# Nanobody design against a Paenibacillus HTH cro/C1-type domain-containing protein

Target sequence: MRVTRGRCLLQDWIDSKGWTQAEYAKRSGRPKRIISHFCNNERVMKPEDEYAASLIFDCRMEDLHEWIVVQDDKE

Starting nanobody, the binder (numbered sequentially, not by an antibody scheme): QVQLVETGGGLVQPGGSLRLSCAASGFTLRFYSMGWARQVPGKGLEWVSYISPSGRAYYQDSVKGRFTISRDNAKSTVYLQMNSLKPEDTAVYYCATVQRVESGGVYFDSWGQGTQVTVSS

Structure prediction before any mutation:
């Protein structure tokens, strides 16, 4: 089995709260420029960023990205 | 357009059970906390239960242990299993998106049309 990280969903989560990226930046303690880079797929969220988001949105860390799972033909 | 449609209400005897369903459309359910509120005759609107995007469930004290909220994001549906129903559970039940939660209450944003639940001998 192979797993590939897809699109970052941070903007969708921010939008679900009716927030701006600036509001999320304030709550997460990260600069707005970094938040914009996550949302635009210009920078990959670190585990700490995913965990912080999971606490803020009350979601799981894996919910911050789309995932593509490819099953192997044989073991 | 955001739409929430409740089904599964009806007349039931005390001690009985009902399962409410809430079909959501016009938005991506997985990003939202969802909940149930009820309009009790002679009382105001009160929250019943809500469920976070991670699936964490919260309940009003009066229903804890008897009601179970769940969600199926793939089907865009929220459920409320109501067991051990009492006459005081008689109300119109609404499905809603959760705007915010404070120590004094749960605040809802978008609402369904509601479904009547009547618990009577």
């Amino acid at each position: 089995m192979r797993v590939t990280r897809g699109r970052c969903l941070l903007q969708d989560w921010i939008d679900s709260k009716g927030w701006t990226q600036a509001e999320y930046a304030k709550r997460s303690g990260r600069p707005k420029r970094i938040i914009s880079h996550f949302c635009n797929n210009e920078r990959v969220m670190k585990p700490e960023d995913e965990y912080a988001a999971s606490l803020i949105f009350d979601c799981r860390m894996e919910d911050l990205h789309e995932w593509i799972v490819v099953q192997d033909d044989k073991e | 357009q955001v739409q929430l449609v409740e089904t599964g209400g009806g007349l039931v005897q005390p001690g009985g059970s009902l399962r409410l369903s809430c079909a959501a459309s016009g938005f991506t359910l997985r990003f939202y906390s969802m909940g149930w509120a009820r309009q009790v005759p002679g009382k105001g609107l009160e929250w019943v239960s809500y469920i976070s995007p991670s699936g964490r469930a919260y309940y009003q004290d009066s229903v804890k242990g008897r009601f179970t909220i769940s969600r199926d994001n793939a089907k865009s549906t929220v459920y409320l299993q109501m067991n051990s129903l009492k006459p005081e559970d008689t109300a119109v039940y609404y499905c809603a998106t959760v705007q915010r939660v404070e120590s004094g209450g749960v605040y809802f944003d978008s609402w369904g049309q509601g479904t009547q639940v009547t618990v009577s001998s």

All structures here are predicted, and every statement about binding is computed from them rather than measured.

Round 1. The binder mutation p.Pro53Ser replaces a CDR2 proline that rests against target Trp13. Predicted binding is much weaker than for the starting design, which remains the reference. The variant has no reliable docked position. Proline probably supplies both a nonpolar surface for the tryptophan and a rigid loop shape, and serine offers neither.

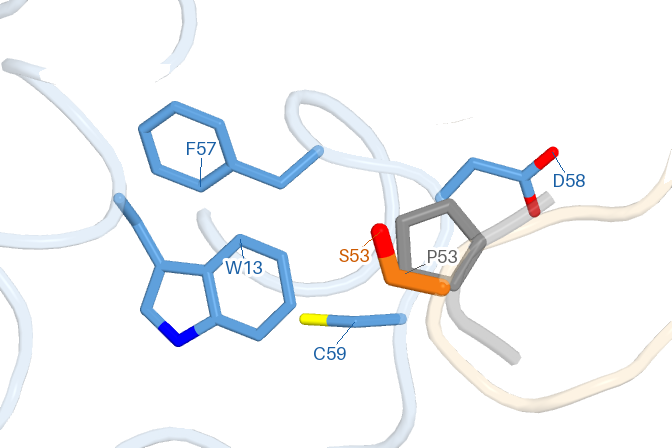
Position 53 with p.Pro53Ser near target Trp13, Phe57, Asp58 and Cys59, with the old side chain gray, the new one orange and target residues blue. Dashes in these pictures mark polar contacts in a single prediction; only those that persist from model to model count as bonds in the text.

Round 2. This round combines p.Arg30Val, p.Phe31Leu and p.Ser54Gly. Binder Arg30 forms a salt bridge with target Asp63, and Phe31 lies against target Leu9, Asp12 and Trp13, with a backbone hydrogen bond to Ser16. Binder Ser54 hydrogen-bonds to target Asp58 and contacts Cys59. The set is strongly disfavored by the calculation and is dropped. The binder cannot be placed with confidence, and with several contacts altered together, the cause is unresolved.

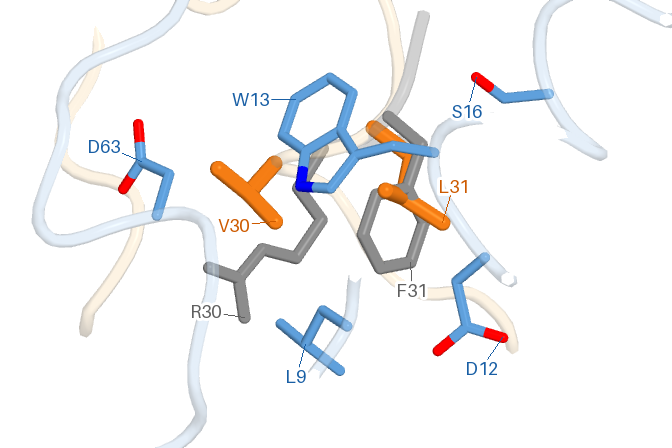
Mutations p.Phe31Leu and p.Arg30Val with target Leu9, Asp12, Trp13, Ser16 and Asp63.

Round 3. In CDR2, p.Tyr58Lys replaces a tyrosine that only grazes target Asp58. Predicted binding is about the same, so the reference stands. The lysine finds no lasting partner despite the nearby acid, which suggests that this position is peripheral.

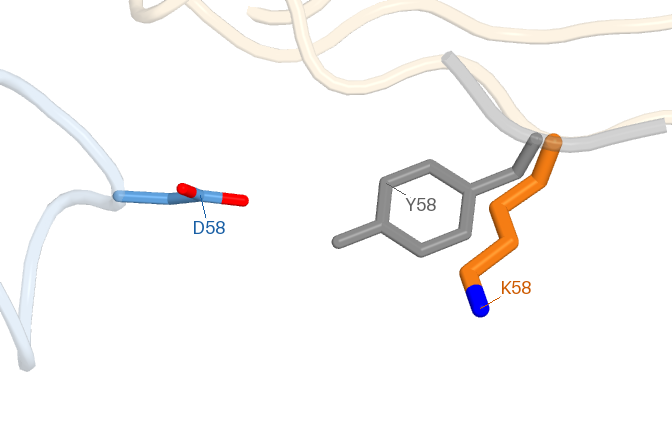
Binder mutation p.Tyr58Lys beside target Asp58.

Round 4. The mutation p.Glu102Asp shortens an acidic CDR3 side chain that has no persistent contact with the target. The modelled interaction gets stronger, and this variant becomes the reference. The aspartate makes no stable contact either, so the contacts leave the gain unexplained.

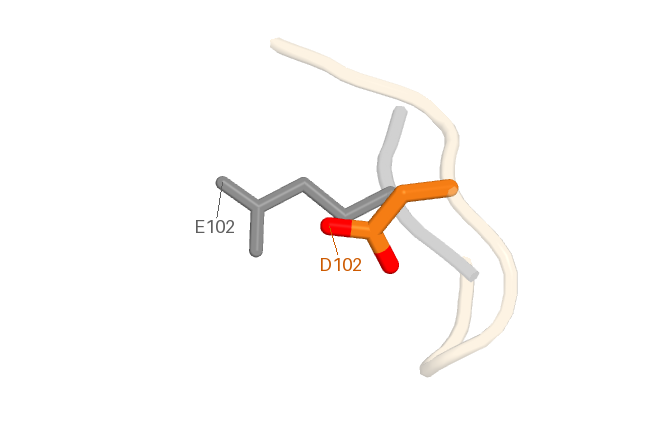
The site of p.Glu102Asp, with no target residue close enough to draw.

Round 5. Next door, p.Val101Asp puts a charge in place of a valine that also lacks a regular target partner. The calculation favors it, and it joins Asp102 in the reference. Asp101 itself does not engage the target, but binder Gln99 now hydrogen-bonds to the backbone of target Ser16, and binder Asp102 forms a salt bridge with target Arg27. Binder Arg56 loses its salt bridge to target Asp58. The benefit appears indirect, perhaps through a repositioned CDR3.

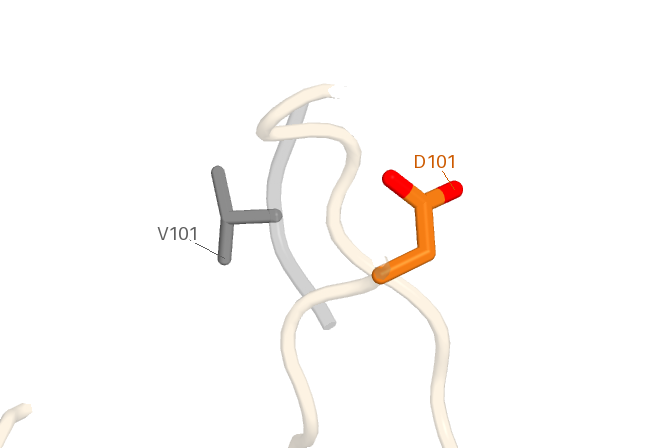
Mutation p.Val101Asp, with the old binder laid onto the new pose and no target residue near enough to show.

Round 6. Here p.Ser54Gly is tested alone. The serine contacts target Cys59 and hydrogen-bonds to both the backbone and side chain of Asp58. Predicted binding is essentially unchanged, and the reference keeps serine. Glycine retains only the backbone-to-backbone bond with target Asp58, implying that the main chain matters more here than the hydroxyl.

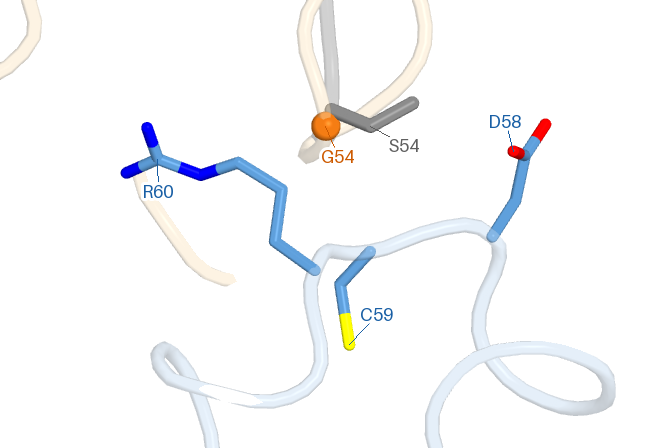
Mutation p.Ser54Gly with target Asp58, Cys59 and Arg60.

Round 7. The mutations are p.Arg30Gly, p.Arg56Lys and p.Tyr58Phe. In the current reference, binder Arg30 just brushes target Leu9 and Trp13, Arg56 has no consistent contact, and Tyr58 skims target Asp58. The modelled interaction gets weaker, and none is kept. Binder Lys56 gains a salt bridge to target Asp58, Gly30 stays marginally in touch with target Trp13, and Phe58 has no stable contact. Glycine may loosen CDR1 beside Phe31, though this round does not isolate that effect.

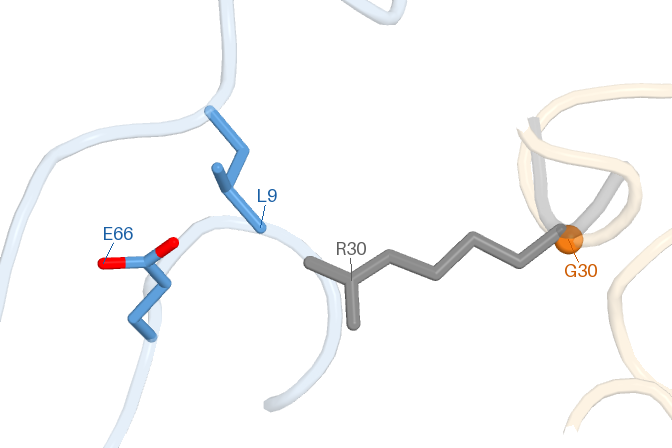
Mutation p.Arg30Gly with target Leu9 and Glu66.

Round 8. In CDR1, p.Tyr32Lys replaces a ring that lies against target Ser16. Predicted binding is far weaker, and the tyrosine stays. Lysine still touches target Ser16 and even adds a hydrogen bond to its backbone, so the contacts alone do not explain the loss. A flexible, charged chain may support the loop less well than an aromatic ring.

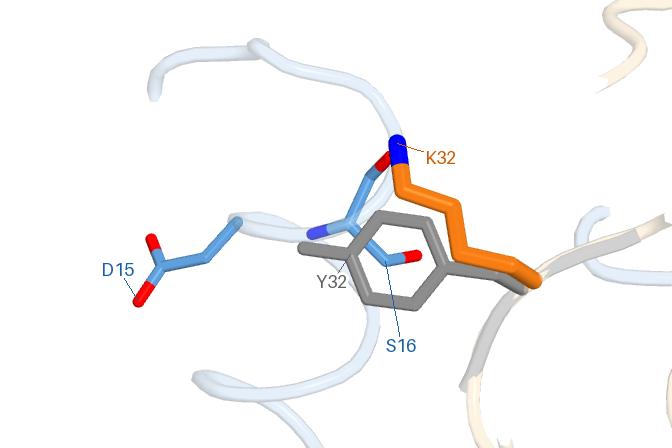
Mutation p.Tyr32Lys with target Asp15 and Ser16.

Round 9. This variant carries p.Phe31Tyr, p.Tyr32Ser and p.Pro53Lys. Binder Phe31 covers target Leu9, Asp12 and Trp13, Tyr32 meets target Ser16, and Pro53 meets target Trp13. The calculation heavily disfavors the combination, leaving the reference in place. No dependable binding mode emerges. Positions 32 and 53 have each proved sensitive alone, so several losses may be adding up.

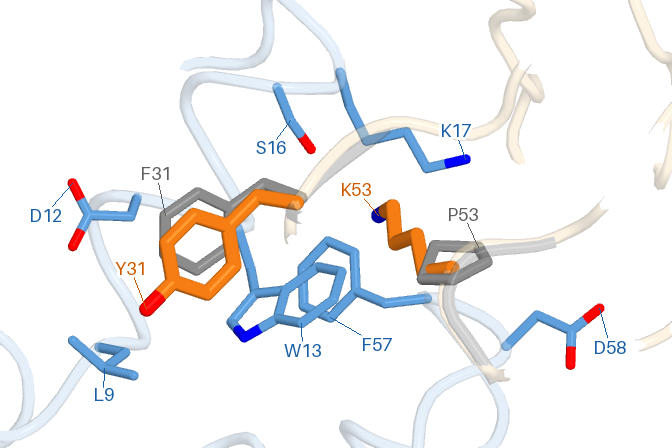
Mutations p.Phe31Tyr and p.Pro53Lys, laid onto the earlier design's pose, near target Leu9, Asp12, Trp13, Ser16 and Asp58.

Round 10. On its own, p.Phe31Tyr adds a hydroxyl to the ring that sits on target Leu9, Asp12 and Trp13. The modelled interaction gets much weaker, and the mutation is discarded. Tyrosine gains a hydrogen bond to target Asp12 and keeps the other contacts except that with Leu9. The polar tip probably fits poorly where the site offers a nonpolar leucine.

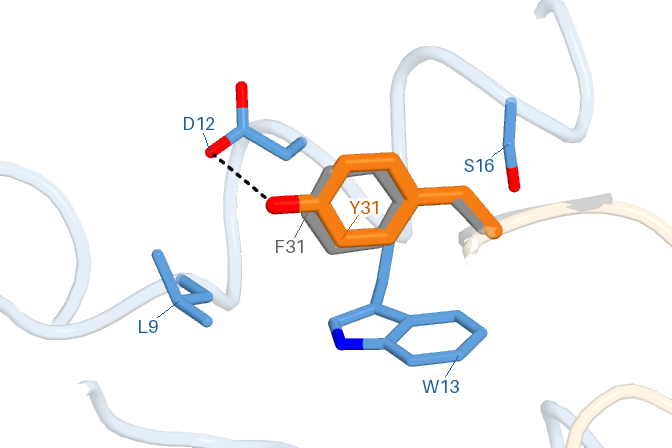
Mutation p.Phe31Tyr with target Leu9, Asp12, Trp13 and Ser16.

Round 11. Positive charges enter through p.Ser33Arg, p.Tyr58Lys and p.Gln99Arg. Binder Ser33 has no steady partner, Tyr58 lightly touches target Asp58, and Gln99 hydrogen-bonds to the backbone of target Ser16. Predicted binding is far weaker, so the reference holds. Binder Arg33 and Arg56 both form salt bridges with target Asp58, but Arg33 also comes close to the like-charged target Lys17. Binder Arg99 loses the hydrogen bond and only grazes that lysine, while Lys58 has no lasting contact. Since p.Tyr58Lys was neutral earlier, the new arginines are the likelier cause, through repulsion or the lost bond.

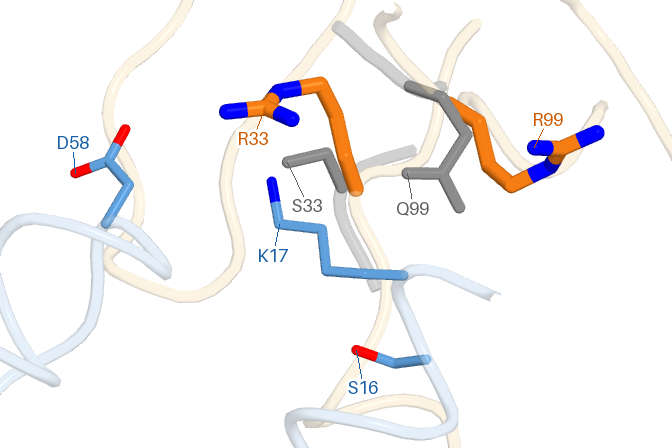
Mutations p.Gln99Arg and p.Ser33Arg with target Ser16, Lys17 and Asp58.

Round 12. With p.Phe31Ile, a branched aliphatic side chain replaces the ring on target Leu9, Asp12 and Trp13. It is strongly disfavored by the calculation and is not retained. The model gives no trustworthy placement, which suggests that hydrophobicity alone cannot replace phenylalanine's shape.

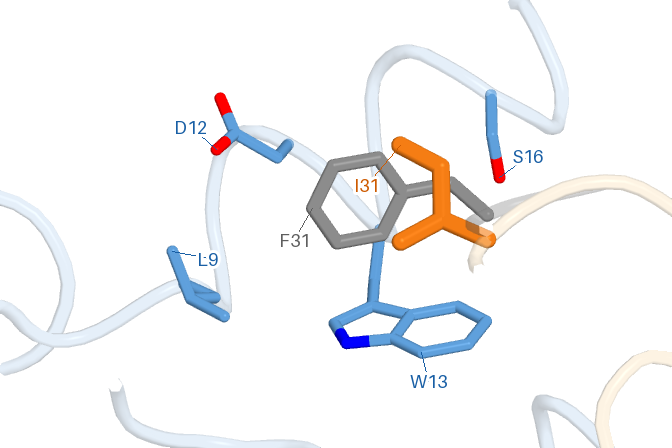
Mutation p.Phe31Ile with target Leu9, Asp12, Trp13 and Ser16.

Round 13. The mutation p.Tyr32Thr swaps the ring against target Ser16 for a small polar side chain. Predicted binding is much weaker, and the reference is unchanged. The docking is too uncertain to assign contacts. Threonine and lysine differ in size and charge but both lack the ring, which is probably what this position needs.

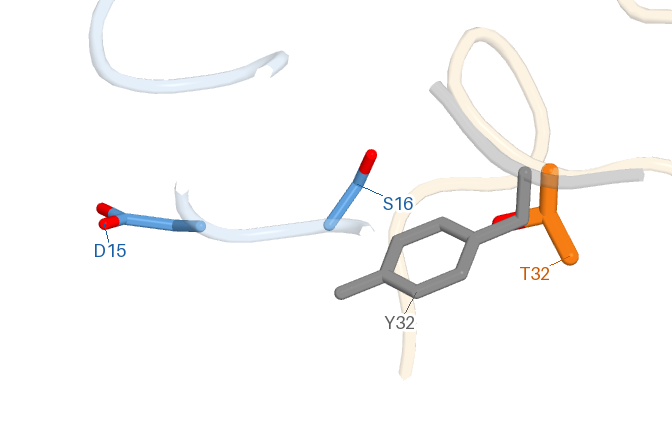
Mutation p.Tyr32Thr with target Asp15 and Ser16.

Round 14. Now p.Phe31Leu is tested singly, again at the residue spanning target Leu9, Asp12 and Trp13. The modelled interaction gets far weaker, so phenylalanine stays. Leucine keeps the contacts with target Asp12, Trp13 and Ser16 but, like tyrosine, loses Leu9. Covering the whole patch seems to require a flat ring with a nonpolar tip.

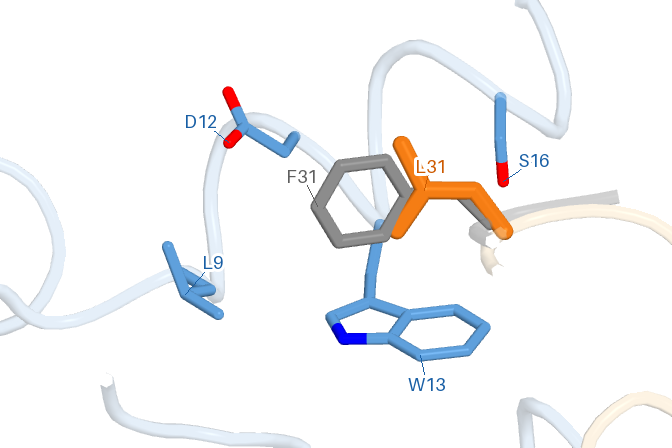
Mutation p.Phe31Leu with target Leu9, Asp12, Trp13 and Ser16.

Round 15. This round combines p.Ser52Asn, p.Ser54His and p.Asp102Ser. Both binder serines hydrogen-bond to target Asp58, Ser54 also contacts target Cys59, and Asp102 pairs with target Arg27. Predicted binding is weaker, and the set is dropped. Binder Asn52 preserves its predecessor's contacts. Binder His54 touches target Cys59 and Arg60 and still bonds to the Asp58 backbone, but loses the backbone-to-backbone link that even glycine kept. Binder Ser102 gives up the salt bridge. Either of these losses could account for the result.

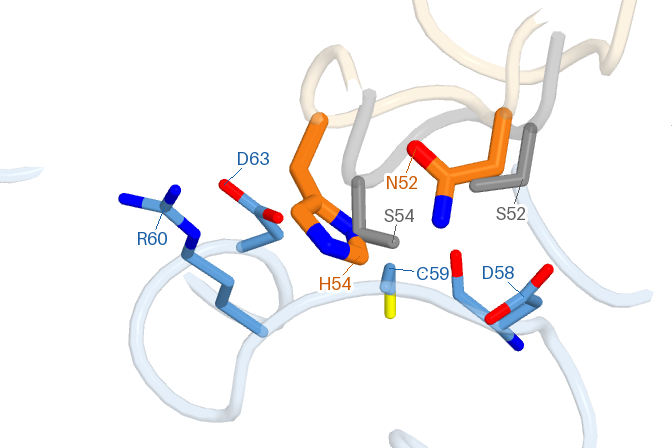
Mutations p.Ser54His and p.Ser52Asn with target Asp58, Cys59, Arg60 and Asp63.

Round 16. The mutations are p.Ser52Asp, p.Arg100Lys and p.Val106Ile. Binder Ser52 rests on target Asp58 and hydrogen-bonds to it, while Arg100 and Val106 have no persistent target contacts. The modelled interaction gets stronger, and the variant becomes the reference. Binder Lys100 forms a salt bridge with target Asp58, Pro53 gains contact with target Cys59, and Ile106 has no stable partner. Binder Asp52 sits against the like-charged target Asp58 without the hydrogen bond, and Ser54 keeps only the backbone-to-backbone link among its bonds to that residue. The lysine may offset the neighboring acids, but no mutation can be credited individually.

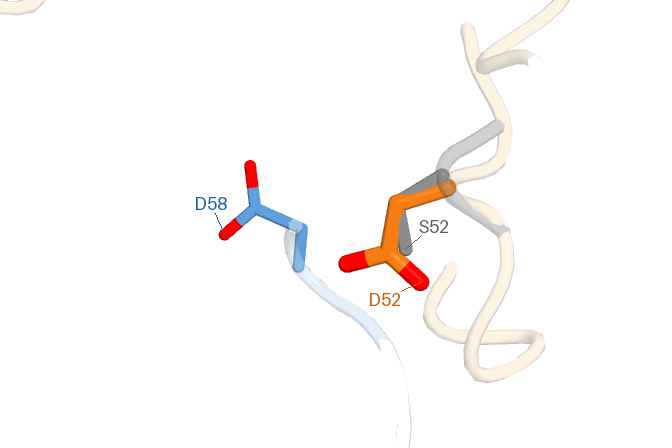
Mutation p.Ser52Asp beside target Asp58.

The best design overall is that of round 16, carrying p.Ser52Asp, p.Arg100Lys, p.Val101Asp, p.Glu102Asp and p.Val106Ile. Its interface is modelled with confidence, and its predicted binding is much stronger than at the start.

Final sequence: QVQLVETGGGLVQPGGSLRLSCAASGFTLRFYSMGWARQVPGKGLEWVSYIDPSGRAYYQDSVKGRFTISRDNAKSTVYLQMNSLKPEDTAVYYCATVQKDDSGGIYFDSWGQGTQVTVSS

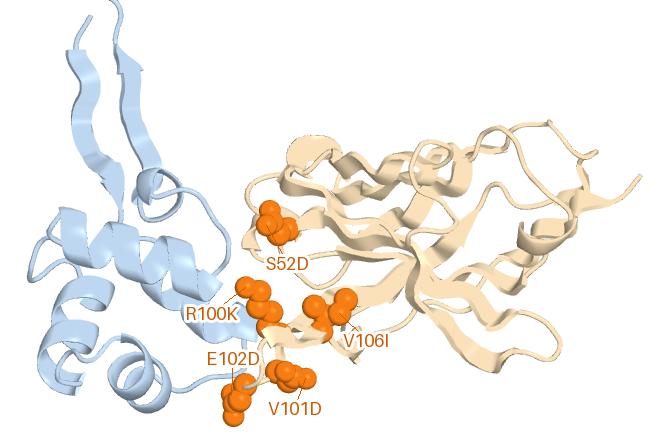
The final complex, with the target pale blue, the binder pale orange and side chains that differ from the start as orange spheres.

The predictions favor a binder that covers the target's Leu9, Asp12, Trp13 and Ser16 with Phe31, Tyr32 and Pro53. Position 31 needs a nonpolar aromatic ring, position 32 appears to need its ring too, and position 53 prefers rigid proline. At binder position 54, a small residue that preserves the backbone bond to target Asp58 is enough.

Around this core, the calculation favors a polar CDR3: Gln99 hydrogen-bonding to target Ser16 and Lys17, Lys100 pairing with target Asp58, and Asp102 with target Arg27, helped indirectly by Asp101. Binder Asp52 and Ile106 are supported only in combination with Lys100. The predictions argue against replacing the core residues, against added positive charge near target Lys17, and against assuming that a new hydrogen bond or salt bridge makes up for a poorer fit.